# Shaping a minibinder against a LytTR family regulator

The target is a LytTR family transcriptional regulator from Cyclobacteriaceae, or possibly one domain of it.

Target sequence: MNPKTEVPTKPIQYKVLDNIHPGRIAIPTLEGFEILHVAKILRCEANGNYTKIIYDGNNFPIMVSRQLKCLENALLKSGFLRIHHSHLINPLYIKKILKSEGGQVEMEDGTKIRISKNKDEIIEILFNSFEKI

The site spans strands and loops, including target Y50, K52 and the stretch from F60 to S65. The binder is a helical protein of 69 residues.

Starting design: DKELEQEVDQYVQIGMVVQGQIKEDDPDSIKAYLNLINAVEKFHENKSAERLAKVKEKLEAFQAAIAAQ

Computed backbone of the complex, before any changes:
């Protein structure tokens, strides 16, 4: 058996540096970056020019020196929904969808958020996102 | 004004470094951190020297709680 007679000799490309690791994001810290699991992010909430990340397993939010829009852009392909000017949510952590006050979402951390941004689009997405019985 | 916002930004940057030092089970450090976050939120709602002073006060309490854990 001669499986190695044609070993490729092409140079090492920096493809690893160009690849986006699905399911992970890098948030800035003073000394570099902290890498988070996207699946553990419940929601992000604006606080002035900063963002609070509510992260599963943490007893306190993670503050980042980025505006909520930056987080929205970074998490767009992961299915996060900007339902309020101050709130970006992970639909995986929705506990309840409430009819009161023109539509609200209750997250698994108990936070209730009124849907006030892109309302018709968000309601359509949520209506189609879950198997209904 | 601009100087108030720059000073709050400095305090928040310190708080972000110190938040990495919270031991997961230390309730006093968590409470002090949450108080700081709230003070920053209140400053952004109404930017004043009084609310800037509150941010500084809560940062100092947070640093003290970390030192005591």
């Amino acid at each position: 058996m001669n499986p190695k007679t044609e070993v490729p000799t092409k140079p090492i490309q920096y493809k690893v540096l160009d690849n986006i690791h699905p399911g992970r994001i890098a948030i800035p810290t003073l000394e570099g970056f902290e890498i988070l699991h996207v699946a553990k992010i419940l929601r992000c909430e604006a606080n002035g020019n900063y963002t609070k990340i509510i992260y599963d397993g943490n007893n306190f939010p993670i503050m980042v020196s980025r505006q909520l829009k930056c987080l929205e852009n970074a998490l767009l392909k992961s299915g996060f929904l900007r339902i309020h000017h101050s709130h970006l949510i992970n639909p995986l952590y929705i506990k309840k969808i409430l009819k009161s006050e023109g539509g609200q979402v209750e997250m698994e951390d108990g936070t209730k958020i009124r849907i006030s941004k892109n309302k018709d689009e968000i309601i359509e997405i949520l209506f189609n996102s879950f198997e209904k019985i | 004004d601009k100087e108030l916002e720059q000073e709050v930004d400095q305090y928040v940057q310190i708080g972000m470094v110190v938040q990495g030092q919270i031991k997961e089970d230390d309730p006093d450090s968590i409470k002090a951190y949450l108080n700081l976050i709230n003070a920053v939120e209140k400053f952004h709602e109404n930017k004043s020297a009084e609310r800037l002073a509150k941010v500084k006060e809560k940062l100092e309490a947070f640093q003290a709680a970390i030192a005591a854990q």

All structures and binding effects here are computed, and none is measured. Each trial mutates the working design, meaning the best binder so far, and is compared with it.

## Helix 2 and the target's strands

Trial 1. What does Y33T+E41G do? Binder Y33 rests on target F60 and P61 and hydrogen-bonds to the backbone of P61 and M63. Binder E41 lies near the similarly negative target E45.

Result: Predicted affinity decreases sharply, and no reliable binding mode emerges. Threonine probably cannot match tyrosine's reach, and glycine may loosen the helix, but the effects cannot be separated.

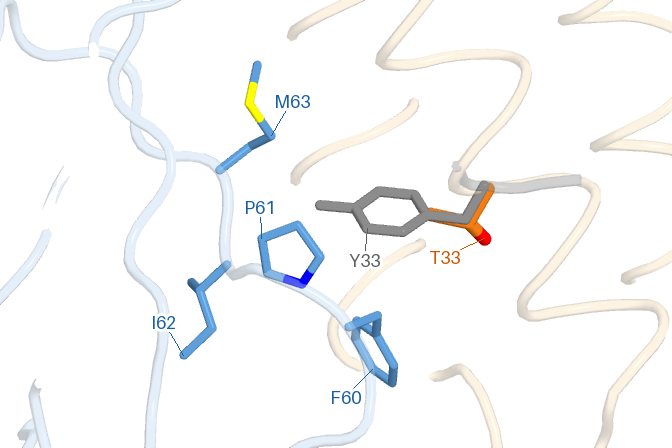
Y33T overlaid on the earlier pose by target F60, P61 and M63, with the old side chain gray, the new one orange and target residues blue. The close-ups each come from a single predicted structure, whose polar contacts are dashed; only those that persist from model to model count as bonds in the text.

Trial 2. What about E41L alone, which removes the negative charge beside target E45?

Result: There is a large decrease in predicted affinity, and the binder's placement becomes uncertain. A greasy side chain may suit this polar patch poorly, whatever repulsion it relieves.

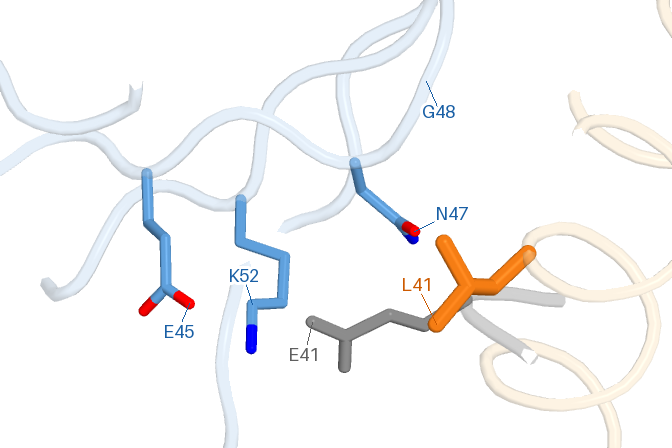
E41L with target E45, N47, G48 and K52.

Trial 3. How does I37R+E41R fare? Binder I37 sits against target K52, P61 and M63, while the second mutation reverses the charge facing target E45.

Result: Predicted affinity decreases greatly, with no dependable pose. Binder R41 could in principle attract target E45, but R37 would bring charge into a largely nonpolar contact beside a lysine. Either mutation could be responsible.

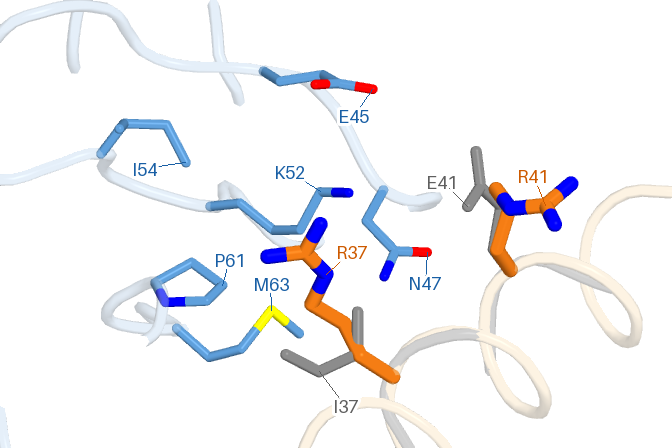
I37R+E41R overlaid on the earlier pose, with target E45, K52, P61 and M63.

Trial 4. What follows from Y33R+H44N? It replaces the ring on target F60 and P61, along with the helix 2 histidine that lies against target G48.

Result: The complex cannot be modelled with confidence, and predicted affinity decreases steeply. Losing the tyrosine's packing and hydrogen bonds is a plausible cause, though it is not tested alone.

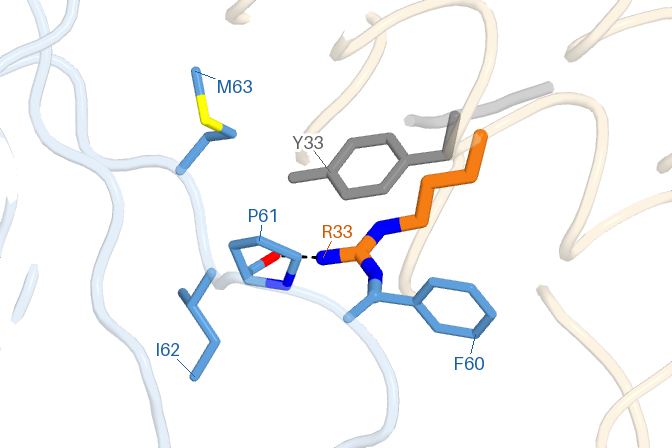
Y33R with target F60, P61, I62 and M63.

## Around the binder's first loop

Trial 5. What happens with V17L+I22W? Binder V17, in helix 1, touches target L30, and binder I22, in the following loop, touches target F60.

Result: Predicted affinity decreases by a wide margin, leaving no trustworthy pose. Both side chains grow, so crowding at either contact is possible.

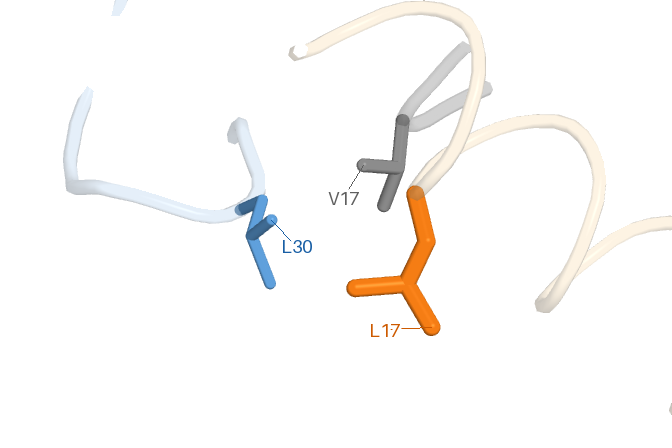
V17L with target L30.

Trial 6. How does I22M alone fare at the same contact with target F60?

Result: Predicted affinity decreases, and the pose is again uncertain. Hydrophobic character seems insufficient here, perhaps because flexible methionine packs less firmly than a compact, branched side chain.

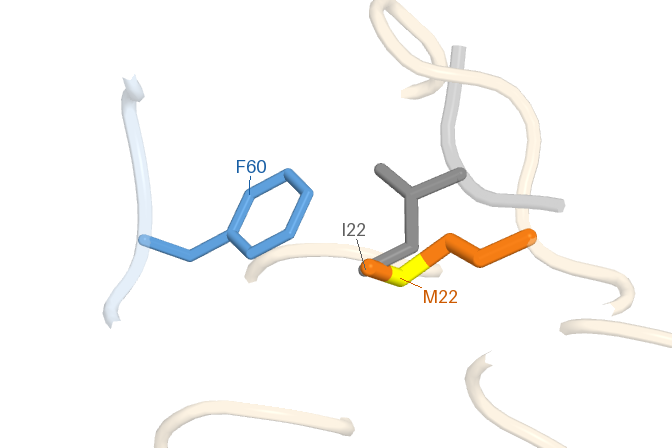
I22M with target F60.

Trial 7. What does E24Q do? This glutamate in the binder's loop only grazes target N59.

Result: Predicted affinity increases, and E24Q enters the working design. Q24 lies against target N58 and F60, hydrogen-bonds to N58, and forms backbone-mediated hydrogen bonds with N59. Binder Q19 also gains packing on target M63. Unlike a carboxylate, an amide can donate as well as accept hydrogen bonds, and it is easier to bury beside a ring, which may explain the gain.

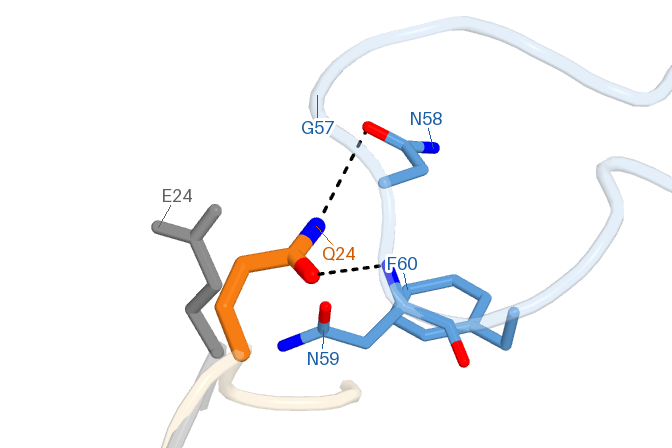
E24Q with target G57, N58, N59 and F60.

## The central patch and its polar borders

Trial 8. What comes of L34N+H44N, both in helix 2? Binder L34 leans on target P61, and binder H44 on target G48.

Result: The pair increases predicted affinity, and both mutations are kept. N34 retains only a faint contact with target P61, while N44 stays against target G48 and adds a hydrogen bond to N47. That bond may outweigh the lost packing, though neither mutation is isolated. Since H44N is acceptable here, Y33R becomes the likelier culprit in trial 4.

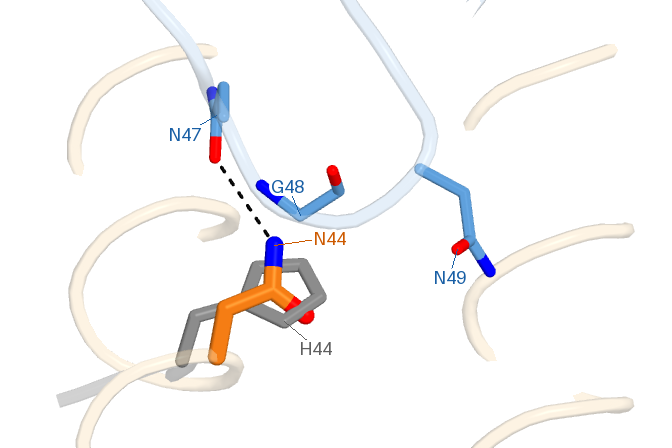
H44N with target N47, G48 and N49.

Trial 9. What is the effect of I37V, which shortens the side chain touching target K52, P61 and M63?

Result: Predicted affinity is about the same, so the working design keeps I37. Valine still reaches target K52 and M63, suggesting that the lost P61 contact contributes little from this position.

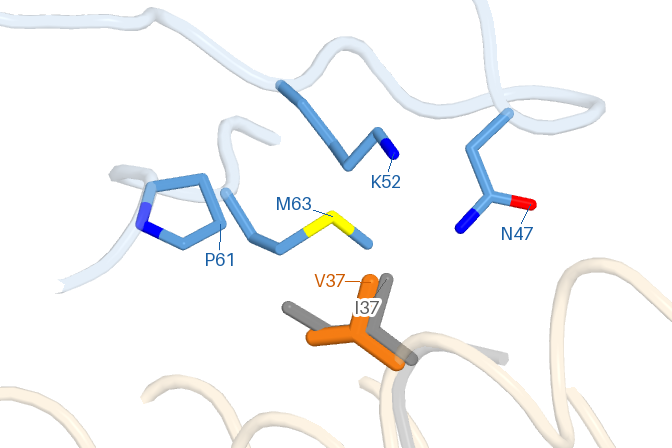
I37V with target N47, K52, P61 and M63.

Trial 10. How does D9E+Q24R fare? Binder D9, in helix 1, hydrogen-bonds to target Y50, and binder Q24 engages target N58, N59 and F60.

Result: A large decrease in predicted affinity follows. E9 merely brushes target Y50, and R24 scarcely meets target N59. The longer side chains seem to miss the earlier hydrogen-bond geometry, but their shares of the loss are unknown.

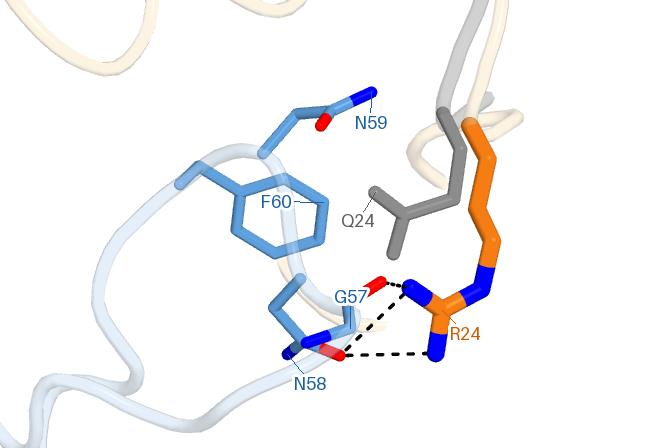
Q24R with target G57, N58, N59 and F60.

Trial 11. What does V17I+I22L+I37L+L52V do? Binder V17 meets target L30, I22 meets target F60, and I37 meets target K52, P61 and M63. Binder L52, in helix 3, has no lasting contact with the target.

Result: Predicted affinity increases, and all four mutations are carried forward. I17 and L22 keep the same partners, and V52 remains off the interface. L37 rests on target P61 and M63, and its backbone hydrogen-bonds to target N47. These modest changes of nonpolar shape may improve the fit, but none can be credited individually.

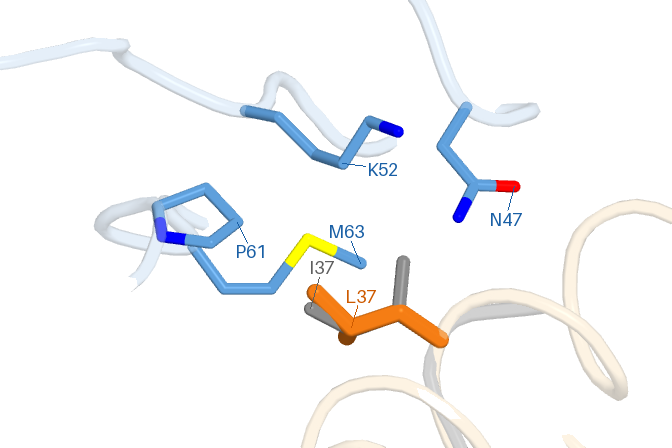
I37L with target N47, K52, P61 and M63.

Trial 12. What happens with Q24M+Y33K? Binder Q24 hydrogen-bonds with target N58 and N59, binder Y33 with the backbone of target P61, and both touch target F60.

Result: Predicted affinity decreases heavily, and the binder has no convincing placement. Methionine lacks the amide and lysine lacks the ring, so the hold around target F60 probably suffers from either or both.

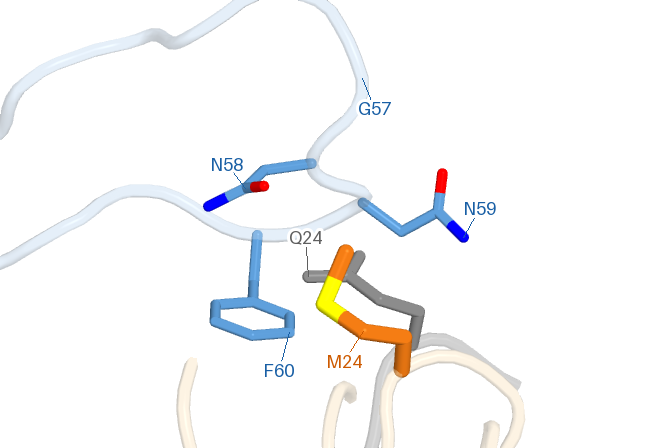
Q24M overlaid on the earlier pose, with target N58, N59 and F60.

## Both contact helices and the loop between them

Trial 13. What does Q13E do, adding a charge where helix 1 only skims target Y50?

Result: Predicted affinity hardly moves, and the mutation is not kept. E13 makes the same marginal contact, probably too peripheral for its charge to matter.

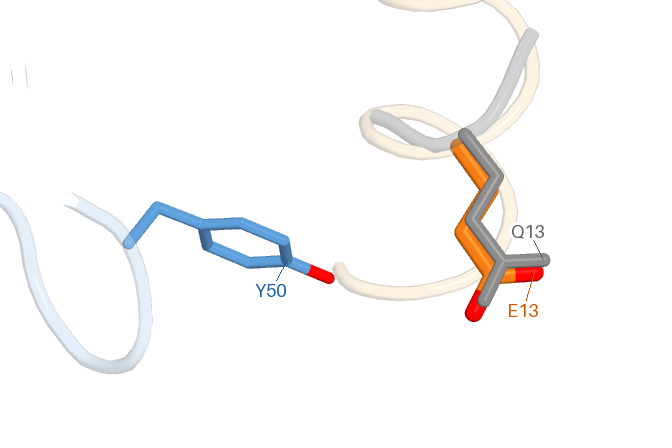
Q13E with target Y50.

Trial 14. How about E41S, which replaces the acid near target E45 with a small polar residue?

Result: There is essentially no change in predicted affinity, and E41 stays. The backbone of S41 hydrogen-bonds to target N47. Taken with E41L, this suggests that the like charges cost little and that polarity matters more than charge here.

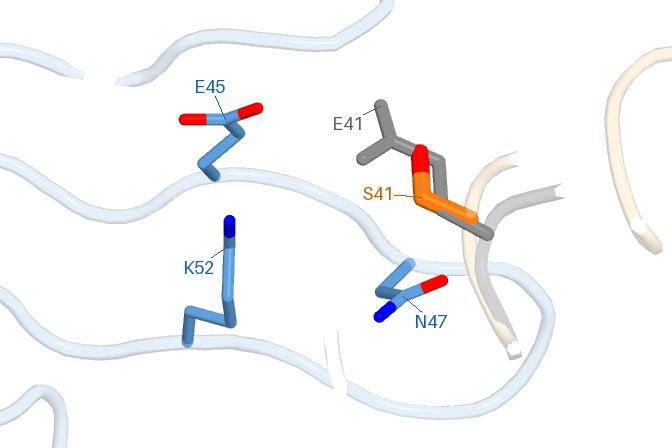
E41S with target E45, N47 and K52.

Trial 15. What follows from M16E? Binder M16, in helix 1, lies across target Y50, M63, V64 and S65.

Result: Predicted affinity decreases. E16 still touches target V64 and S65 and hydrogen-bonds to the side chain and backbone of S65, but leaves Y50 and M63. Binder Q19 gains packing on target M63, while binder L37 loses its bond to target N47. The new polar contacts apparently fail to repay the lost nonpolar ones.

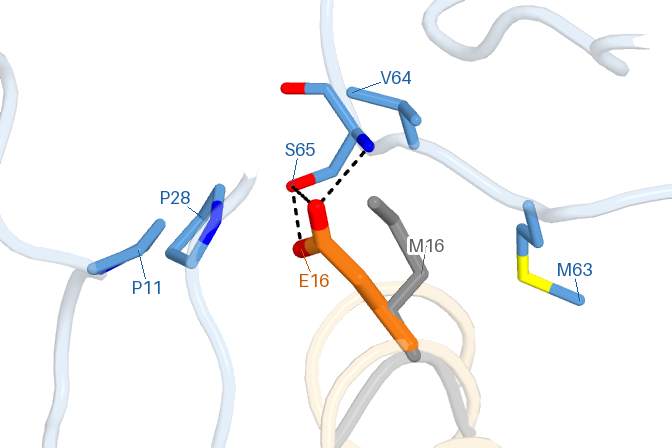
M16E with target M63, V64 and S65, the old binder overlaid on the new pose.

Trial 16. What does Q24A+E41T do? It removes the amide lying against target N58, N59 and F60, and the acid beside target E45.

Result: Predicted affinity decreases sharply. A24 keeps only its backbone hydrogen bond to target N59, while T41 bonds to target N47 through both backbone and side chain. Because serine is tolerated at 41, losing Q24 is the likelier cause, though threonine may contribute.

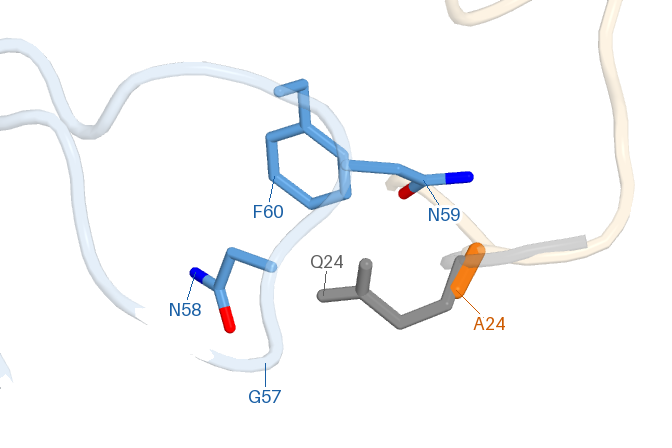
Q24A with target G57, N58, N59 and F60.

Trial 17. What is the effect of D9A? In the current working design, binder D9 makes only glancing contact with target Y50.

Result: The mutation decreases predicted affinity. A9 touches target Y50 just as lightly, so the direct contact does not explain the loss. Binder M16 stops packing against that ring, hinting at an indirect effect on how helix 1 sits.

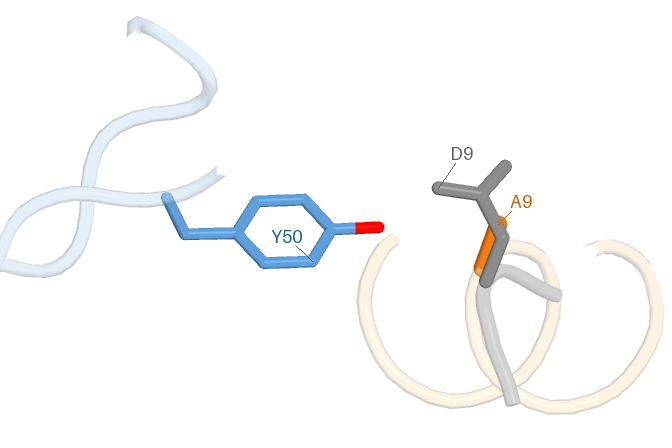
D9A with target Y50.

Trial 18. How does M16I fare, replacing the methionine on target Y50, M63, V64 and S65?

Result: Predicted affinity increases, and M16I joins the working design. I16 gives up target V64 but keeps Y50, M63 and S65, and binder Q19 gains packing on target M63. Unlike glutamate, isoleucine preserves the nonpolar contact, and it may lose less freedom on binding than methionine.

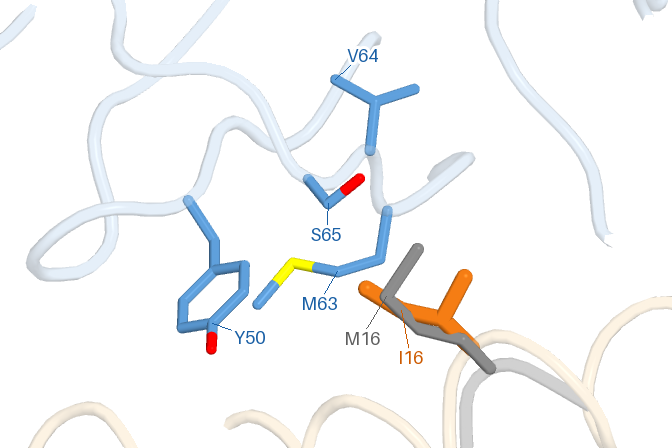
M16I with target Y50, M63, V64 and S65.

Trial 19. What comes of I30V+Y33R? Both helix 2 residues touch target F60, and binder Y33 also covers target P61 and bonds to the backbone of P61 and M63.

Result: Predicted affinity decreases greatly, with no reliable pose. Every variant lacking Y33 behaves this way, which implicates the tyrosine, although each carries a second mutation.

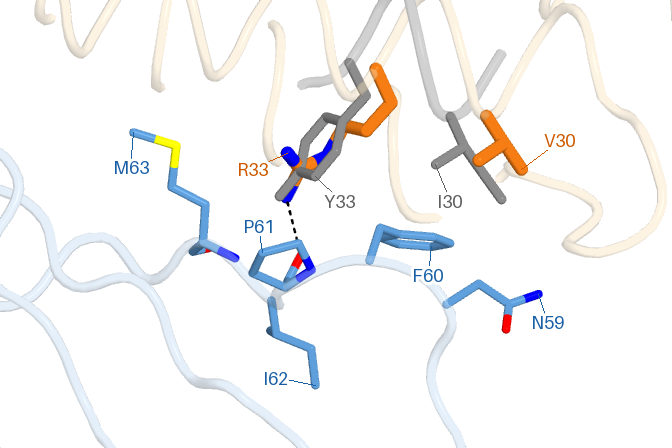
I30V+Y33R with target N59, F60, P61 and M63.

## The whole interface

The best design is that of trial 18, carrying M16I+V17I+I22L+E24Q+L34N+I37L+H44N+L52V. Its predicted affinity is far higher than the starting design's, and its interface is modelled with confidence.

Final design: DKELEQEVDQYVQIGIIVQGQLKQDDPDSIKAYNNLLNAVEKFNENKSAERVAKVKEKLEAFQAAIAAQ

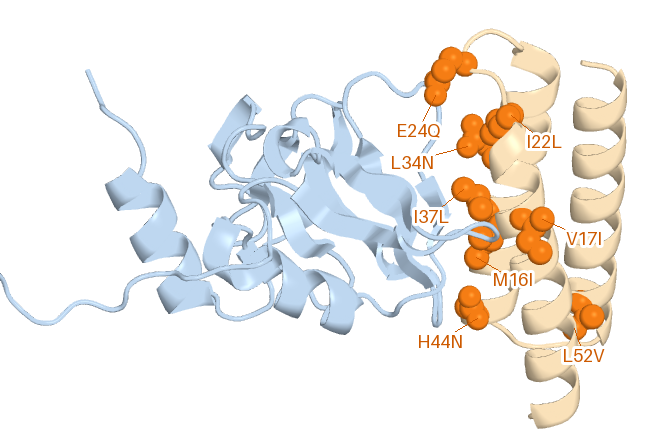
The final complex, with the target pale blue, the binder pale orange and side chains that differ from the start as orange spheres.

The predictions favor compact, branched nonpolar side chains on the binder: isoleucine at 16 against target Y50 and M63, an aliphatic residue at 37 against target M63, L22 and I30 against target F60, and I17 against target L30. Tyrosine appears central at binder position 33, where it combines ring packing with hydrogen bonds to the target backbone.

Around this core they favor hydrogen-bonding groups, most clearly glutamine at 24 for target N58 and N59. Binder Q19 serves the backbone of target M63, N44 serves target N47, and D9 serves target Y50. Position 41 accepts glutamate or serine.

The predictions argue against glutamate at 16, methionine at 22, alanine at 9 and leucine at 41. On the less direct evidence of paired mutations, they also discourage replacing Y33 or Q24, or placing tryptophan at 22 or arginine at 37.